# Reading an antibody interface with an Mrr-like domain

The starting design is an antibody Fv that sits with its light chain against the target, a restriction system protein from Verrucomicrobiota containing an Mrr-like N-terminal domain. All structures and changes in binding here come from computation, not experiment.

Target sequence: MTTLHIDSLVALGAAGDFGLPLDTLLADLRRGRHRSLAQPQCEKALRDLADRSLAAPYESELGVARWRITARGRSALAEEGVG

Starting design: VH: DVQLQESGPSLVKPSQTLSLTCSVTGDSVSIEYWSWIRKFPGNRLEYMGFVDENGKTYYNPSLKSRISITRDTSKNQYYLDLNSVTTEDTATYYCANGILQYWGQGTLVTVSA VL: DIVLTQSPATLSVTPGNSVSLSCRASQSIEFLLHWYQQKSHESPRLLIKYATNRASGIPSRFSGSGSGTDFTLSINSVETEDFGMYFCQQGYSANRTFGGGTKLEIK

Predicted complex (target, then binder):
Amino acid sequence: MTTLHIDSLVALGAAGDFGLPLDTLLADLRRGRHRSLAQPQCEKALRDLADRSLAAPYESELGVARWRITARGRSALAEEGVG
Amino acid sequence: DVQLQESGPSLVKPSQTLSLTCSVTGDSVSIEYWSWIRKFPGNRLEYMGFVDENGKTYYNPSLKSRISITRDTSKNQYYLDLNSVTTEDTATYYCANGILQYWGQGTLVTVSA
Amino acid sequence: DIVLTQSPATLSVTPGNSVSLSCRASQSIEFLLHWYQQKSHESPRLLIKYATNRASGIPSRFSGSGSGTDFTLSINSVETEDFGMYFCQQGYSANRTFGGGTKLEIK
């Protein structure tokens, strides 16, 4: 996993079962060490994580997709030594 | 290899409850979303709902008062109950995983007097 | 509800030719669109996930593109086993919806 993948999973993990919409995740990553991150790069990172079943989209009552870490994603963070 | 198989009655009378079981092998019901989908005559697909890895459910609003999706993690099964069926509920019913990659074979359920 | 409009409803094609199938969403669904093939008396088969990613075991002649509201499934050099129904499906909202389908048939 790249640094962007790890940081994305950490942010999603901190959001718990509510998860984060894309724009909030992007903003959180930009406040950290990904200050120049563009939306297409964030989308690619999420697509990569979803393809590995480490994160998944789920739907809110407001009709905006929210991203959530999976159990497999939490295991992958543990293997990276990240809590 | 994930495998899903539907089981249950093929004929249900109007006003009764349609009850189906999905048996899952090769993955744990407790770690993913699990879905029910149906296909009406005429090739129309309808997503019915899911149960997530925390046991939370989502139901299609068109079914919301009639549908229940539950699971039994000890049997690695999840279930569909559809109450108060009519002939319009005649369809092939599928179970599938959350991203709809693994599907059961489907079971035709006919609702008739 | 997020409506997915597939066009055309029917595509007649000679094997060896290439085709494109359209799926248009009534609102942005970002990249959360999936494509399925269904042949008579079979379960749907996932072809493309997340608009662009081929599912495991899907031949490279299938490709997907698009984001937002407009999505395309392309089949290069159609083979006889490719005839059947094709559906798009959005995973953006909890009320997941399918398109009405495109029938791919031999010309």

The prefixes H: and L: mark the binder's heavy and light chains, each numbered sequentially; unprefixed residues belong to the target.

L:Phe31, L:Tyr50 and L:Asn53 gather around Arg47 on a target helix, while L:Lys49 pairs with Asp51. On the target's strands, L:Leu32 rests against Pro57 and Trp67, and L:Arg96 forms a salt bridge with Glu59. Each mutant is built from, and compared with, the best design so far, called the working design.

## L:S93D

With L:S93D, predicted binding improves over the starting design. In CDR-L3, serine packs against Glu59, whereas aspartate only grazes it. The benefit is probably indirect: H:Asp27 and H:Glu32 gain salt bridges to Arg72, and L:Arg96 gains a hydrogen bond to the Pro57 backbone. This mutant becomes the working design.

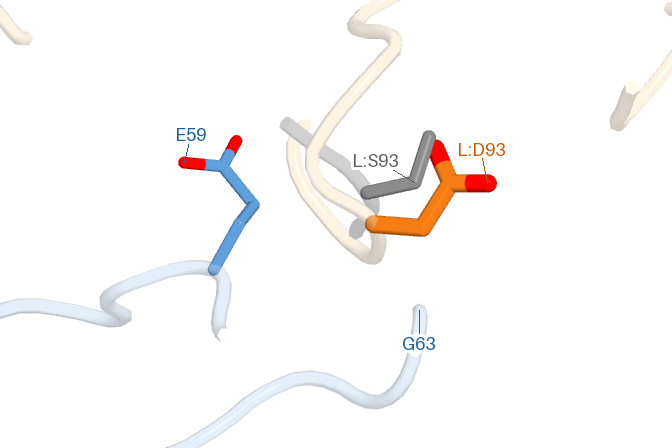
L:S93D near Glu59 and Gly63, with the old side chain gray, the new one orange and target residues blue. Dashes in these pictures mark polar contacts in a single prediction; the description keeps to bonds found in a majority of the models.

## L:R96I

If L:R96I is introduced, binding is expected to weaken sharply. This CDR-L3 arginine donates a hydrogen bond to the Pro57 backbone, which an isoleucine side chain cannot do. No reliable pose emerges, suggesting that the long polar side chain helps anchor the loop. Arginine stays.

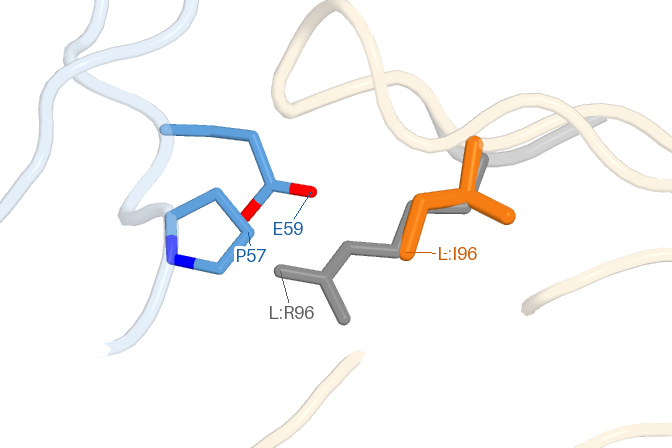
L:R96I laid onto the earlier design's pose, beside Pro57 and Glu59.

## H:N54L

The H:N54L variant is predicted to bind less well. The CDR-H2 asparagine hydrogen-bonds to Asp17 in a target loop. Leucine is similar in size but offers a carboxylate no polar partner, a plausible cost, though the mutant's placement is uncertain. We keep asparagine.

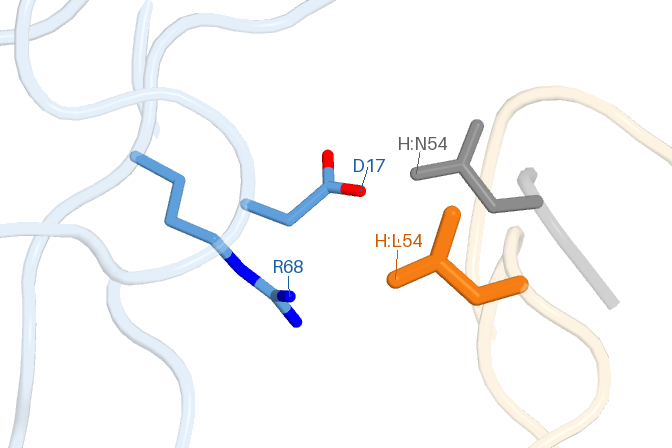
H:N54L with Asp17 and Arg68.

## H:Y33F

For H:Y33F, computed binding deteriorates greatly. The CDR-H1 tyrosine packs against the target's Tyr58. Phenylalanine retains the ring and lacks only the hydroxyl, yet the complex cannot be modelled with confidence. The packing contact does not explain this, and the change is set aside.

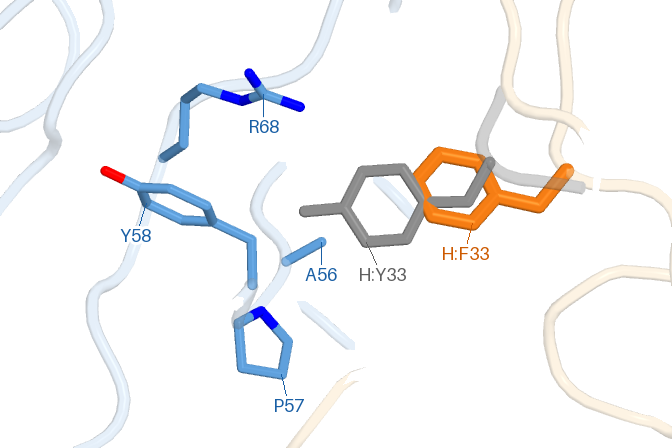
H:Y33F with Ala56, Pro57, Tyr58 and Arg68.

## L:F31M

Introducing L:F31M should weaken binding substantially, according to the prediction. In CDR-L1, phenylalanine spans Glu43, Arg47 and Trp67, touching both helix and strand. Flexible methionine probably cannot replace that broad, flat surface, and no dependable pose results. The ring stays.

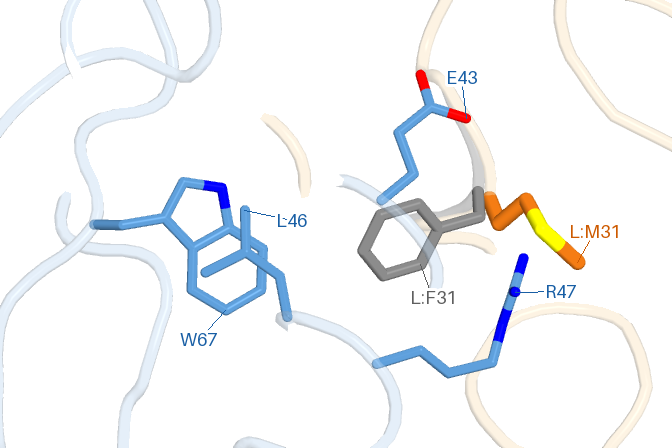
L:F31M superimposed on the earlier pose, with Glu43, Leu46, Arg47 and Trp67.

## H:F50L

The H:F50L mutant is predicted to bind far worse. This CDR-H2 phenylalanine also lies against the target's Tyr58. Leucine remains hydrophobic but is smaller and branched, so it may fit the neighboring ring poorly. The binder's position becomes uncertain, and we discard the change.

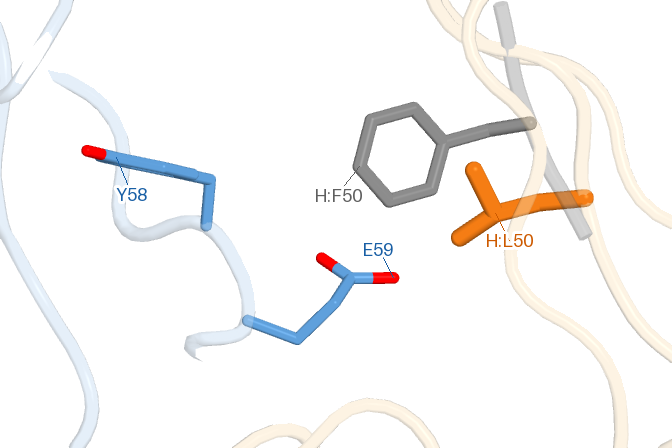
H:F50L beside the target's Tyr58 and Glu59.

## L:Y50G/L:Y92M

With L:Y50G/L:Y92M, predicted binding falls steeply. L:Tyr50 in CDR-L2 packs on Arg47 and Ala50 and makes a backbone hydrogen bond to Arg47; L:Tyr92 in CDR-L3 covers Ala65. Both rings disappear, and the pose is left unresolved. We cannot divide the blame between them, and neither change is kept.

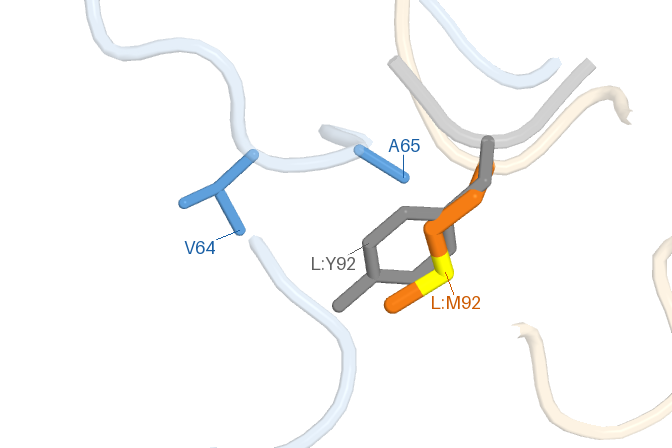
L:Y92M placed on the earlier pose, near Val64 and Ala65.

## L:N53G/L:G91S

If L:N53G/L:G91S is introduced, binding is expected to be much weaker. L:Asn53 in CDR-L2 leans on Arg47, while L:Gly91 in CDR-L3 just brushes Pro57. Removing one side chain may cost packing and adding the other may cause crowding, but this pair, which yields no trustworthy pose, cannot separate those effects. Both are dropped.

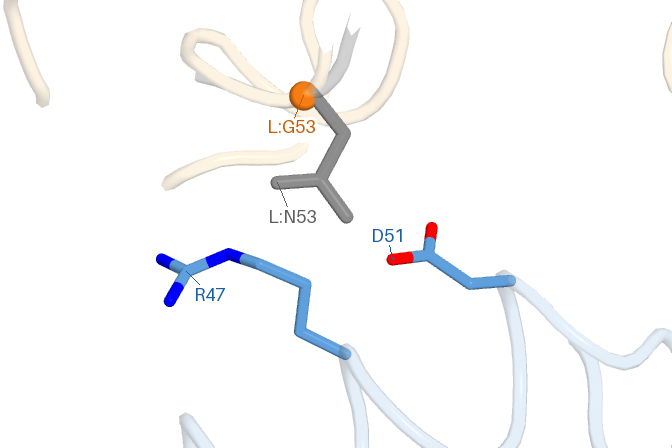
L:N53G with Arg47 and Asp51.

## H:E53S

The H:E53S variant binds much worse in the prediction. The CDR-H2 glutamate forms a salt bridge with Arg68. Serine is short and neutral, so the lost charge pairing is a likely cause, although no convincing complex is available to inspect. The working design is unchanged.

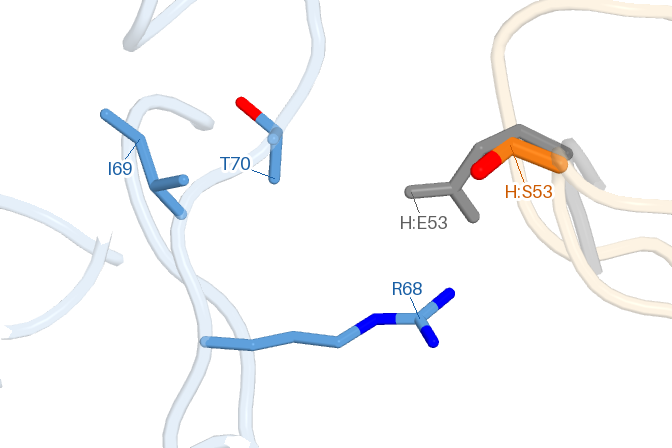
H:E53S overlaid on the earlier pose, with Arg68, Ile69 and Thr70.

## H:Y33I

For H:Y33I, modelled binding deteriorates markedly. Isoleucine replaces the ring that meets the target's Tyr58, and the pose becomes unreliable. A branched side chain may suit this surface poorly, but phenylalanine also fares badly in this background, so ring loss cannot be the whole story. We pass over it.

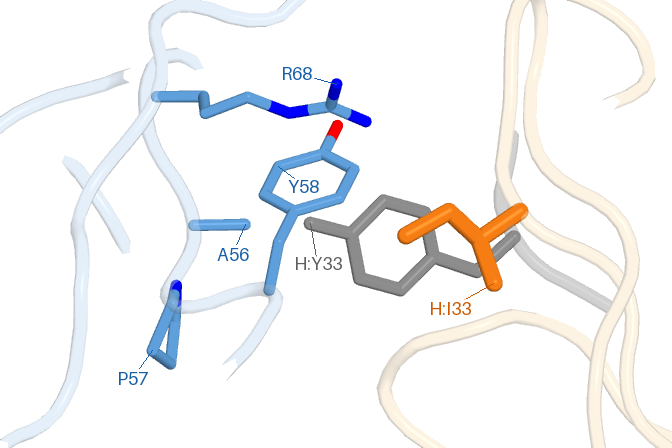
H:Y33I with Ala56, Pro57, Tyr58 and Arg68.

## L:L32F

If the binder carries L:L32F, a large loss of binding is predicted. The CDR-L1 leucine nestles against Pro57 and Trp67. Phenylalanine gives no well-defined pose, perhaps because a rigid, larger ring overfills that space. Leucine remains.

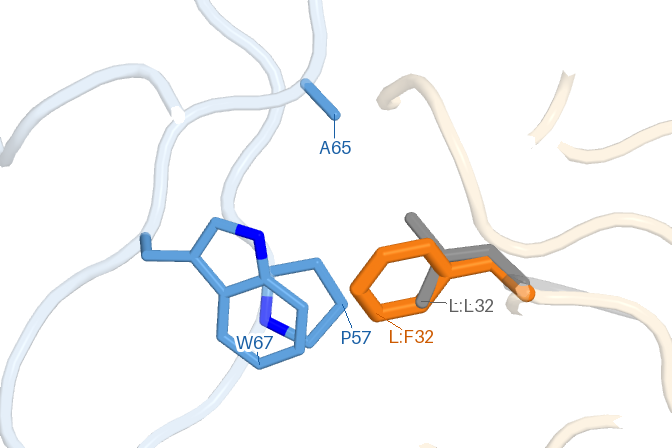
L:L32F laid onto the earlier pose, with Pro57, Ala65 and Trp67.

## L:D93F

The L:D93F mutant is expected to bind more weakly. Aspartate grazes Glu59, whereas phenylalanine skims Gly63 and Val64, and L:Arg96 loses its hydrogen bond to the Pro57 backbone. As with L:S93D, this position seems to act through its neighbors. Aspartate is retained.

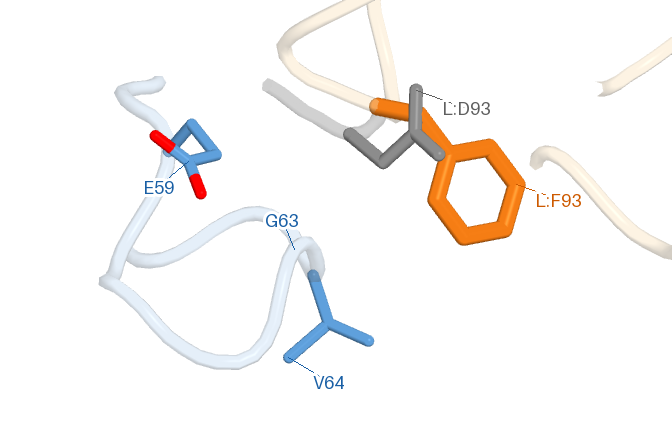
L:D93F with Glu59, Gly63 and Val64.

## H:L100K

With H:L100K, predicted binding improves greatly. The CDR-H3 leucine has no stable target contact, and lysine ends up near Arg72, a like charge, which does not explain a gain. Elsewhere, H:Tyr58 now packs on Glu59 and H:Ile99 on Ser53, so the binder may be seated better. This becomes the working design.

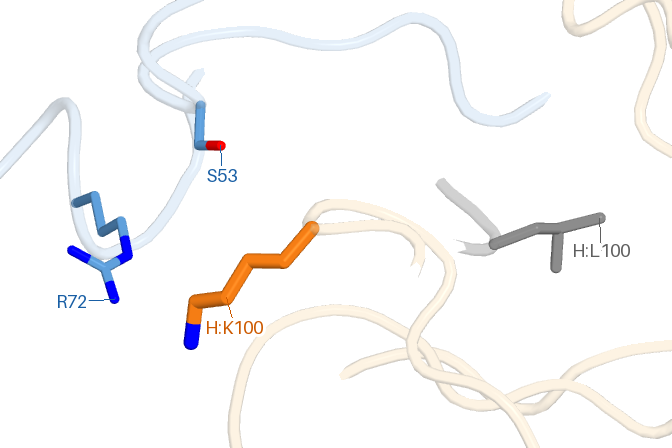
H:L100K near Ser53 and Arg72, with the old binder laid onto the new pose.

## H:Y33F/H:E53D

If H:Y33F/H:E53D is introduced, binding is predicted to improve. H:Phe33 touches Ala56 and Arg68 as well as Tyr58, the tyrosine's partner. H:Glu53 has no persistent contact in the working design, but the shorter aspartate pairs with Arg68, packs on Thr70 and hydrogen-bonds to the Ala71 backbone.

Meanwhile, H:Ile31 packs on Arg72, H:Glu32 bonds to Ser53 and L:Glu30 to the Ala65 backbone, while L:Arg96 loses a bond to the Tyr58 backbone. We carry both changes forward without crediting either alone. H:Y33F fared badly before, so its effect appears to depend on H:Asp53, H:Lys100 or both.

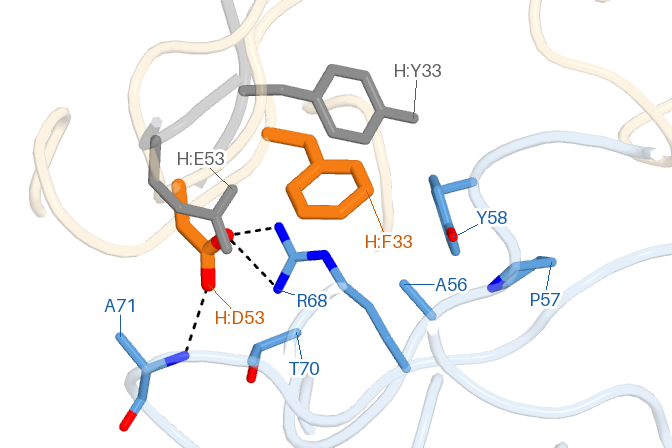
H:Y33F/H:E53D with Ala56, Pro57, Tyr58, Arg68, Thr70 and Ala71.

## H:F33L/H:N54V

The H:F33L/H:N54V variant is computed to bind far worse. H:Leu33 keeps Tyr58 but loses Ala56 and Arg68, and H:Val54 trades the Asp17 hydrogen bond for glancing contact with Asp17 and Arg68. Contacts also vanish between H:Ile99 and Ala56, L:Glu30 and Ala65, and L:Tyr92 and Ser60. Either change could be responsible, and neither is adopted.

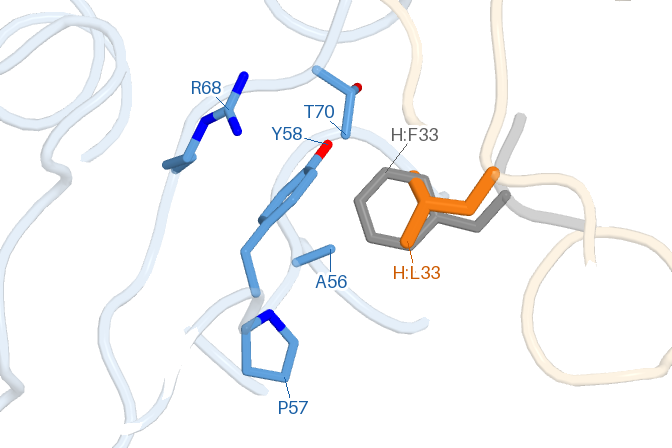
H:F33L with Ala56, Pro57, Tyr58, Arg68 and Thr70.

## H:I31L

For H:I31L, predicted binding improves over the working design. In CDR-H1, isoleucine packs on Ala71 and Arg72, while leucine contacts only Arg72. Moving the branch point may ease the fit, but the contacts alone do not account for the gain. Leucine is carried forward.

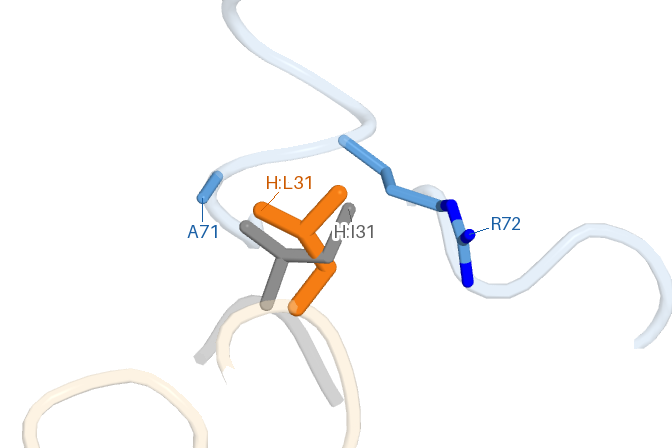
H:I31L beside Ala71 and Arg72.

## H:I99L

If H:I99L is introduced, binding is expected to weaken severely. The CDR-H3 isoleucine packs against Ala50, Ser53 and Ala56, whereas leucine hardly reaches Ala50. L:Tyr50 regains a backbone hydrogen bond to Arg47, apparently too little to compensate. Side-chain shape seems decisive here, and isoleucine stays.

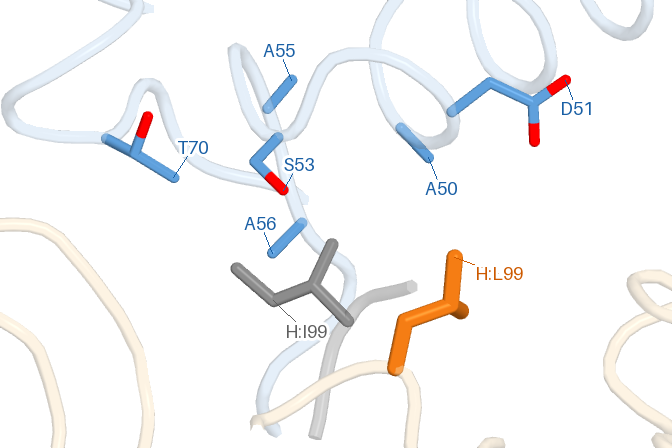
H:I99L with Ala50, Asp51, Ser53, Ala55, Ala56 and Thr70.

## The resulting design and its lessons

The best design combines L:S93D with H:I31L/H:Y33F/H:E53D/H:L100K. It is predicted to bind far better than the start, through a confidently modelled interface involving both chains.

Final design: VH: DVQLQESGPSLVKPSQTLSLTCSVTGDSVSLEFWSWIRKFPGNRLEYMGFVDDNGKTYYNPSLKSRISITRDTSKNQYYLDLNSVTTEDTATYYCANGIKQYWGQGTLVTVSA VL: DIVLTQSPATLSVTPGNSVSLSCRASQSIEFLLHWYQQKSHESPRLLIKYATNRASGIPSRFSGSGSGTDFTLSINSVETEDFGMYFCQQGYDANRTFGGGTKLEIK

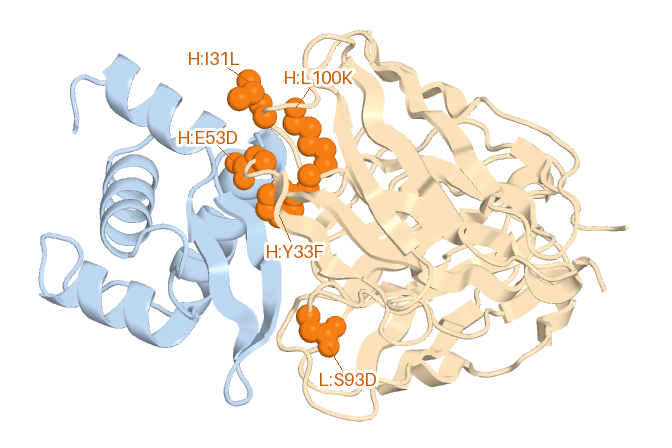
The final complex, with the target pale blue, the binder pale orange and side chains that differ from the start as orange spheres.

The predictions favor acidic partners for the target's arginines: H:Asp27 and H:Glu32 at Arg72, and H:Asp52 and H:Asp53 at Arg68. They also favor retaining hydrogen-bond donors, H:Asn54 for Asp17 and L:Arg96 for the Pro57 backbone. L:Lys49 keeps its pairing with Asp51, though it is never varied.

For packing, the modelled interface uses rings at L:Phe31 and L:Tyr50 around Arg47, L:Tyr92 over Val64 and Ala65, and H:Phe33 against Tyr58, the last favored only alongside other changes. Aliphatic sites call for particular shapes: leucine at L:32 and H:31, but isoleucine at H:99. L:Asp93 and H:Lys100 are preferred too, probably for indirect reasons.

The predictions argue against stripping away interface rings (including H:Phe50), enlarging L:Leu32, replacing polar anchors with hydrocarbons, or assuming that leucine and isoleucine are interchangeable.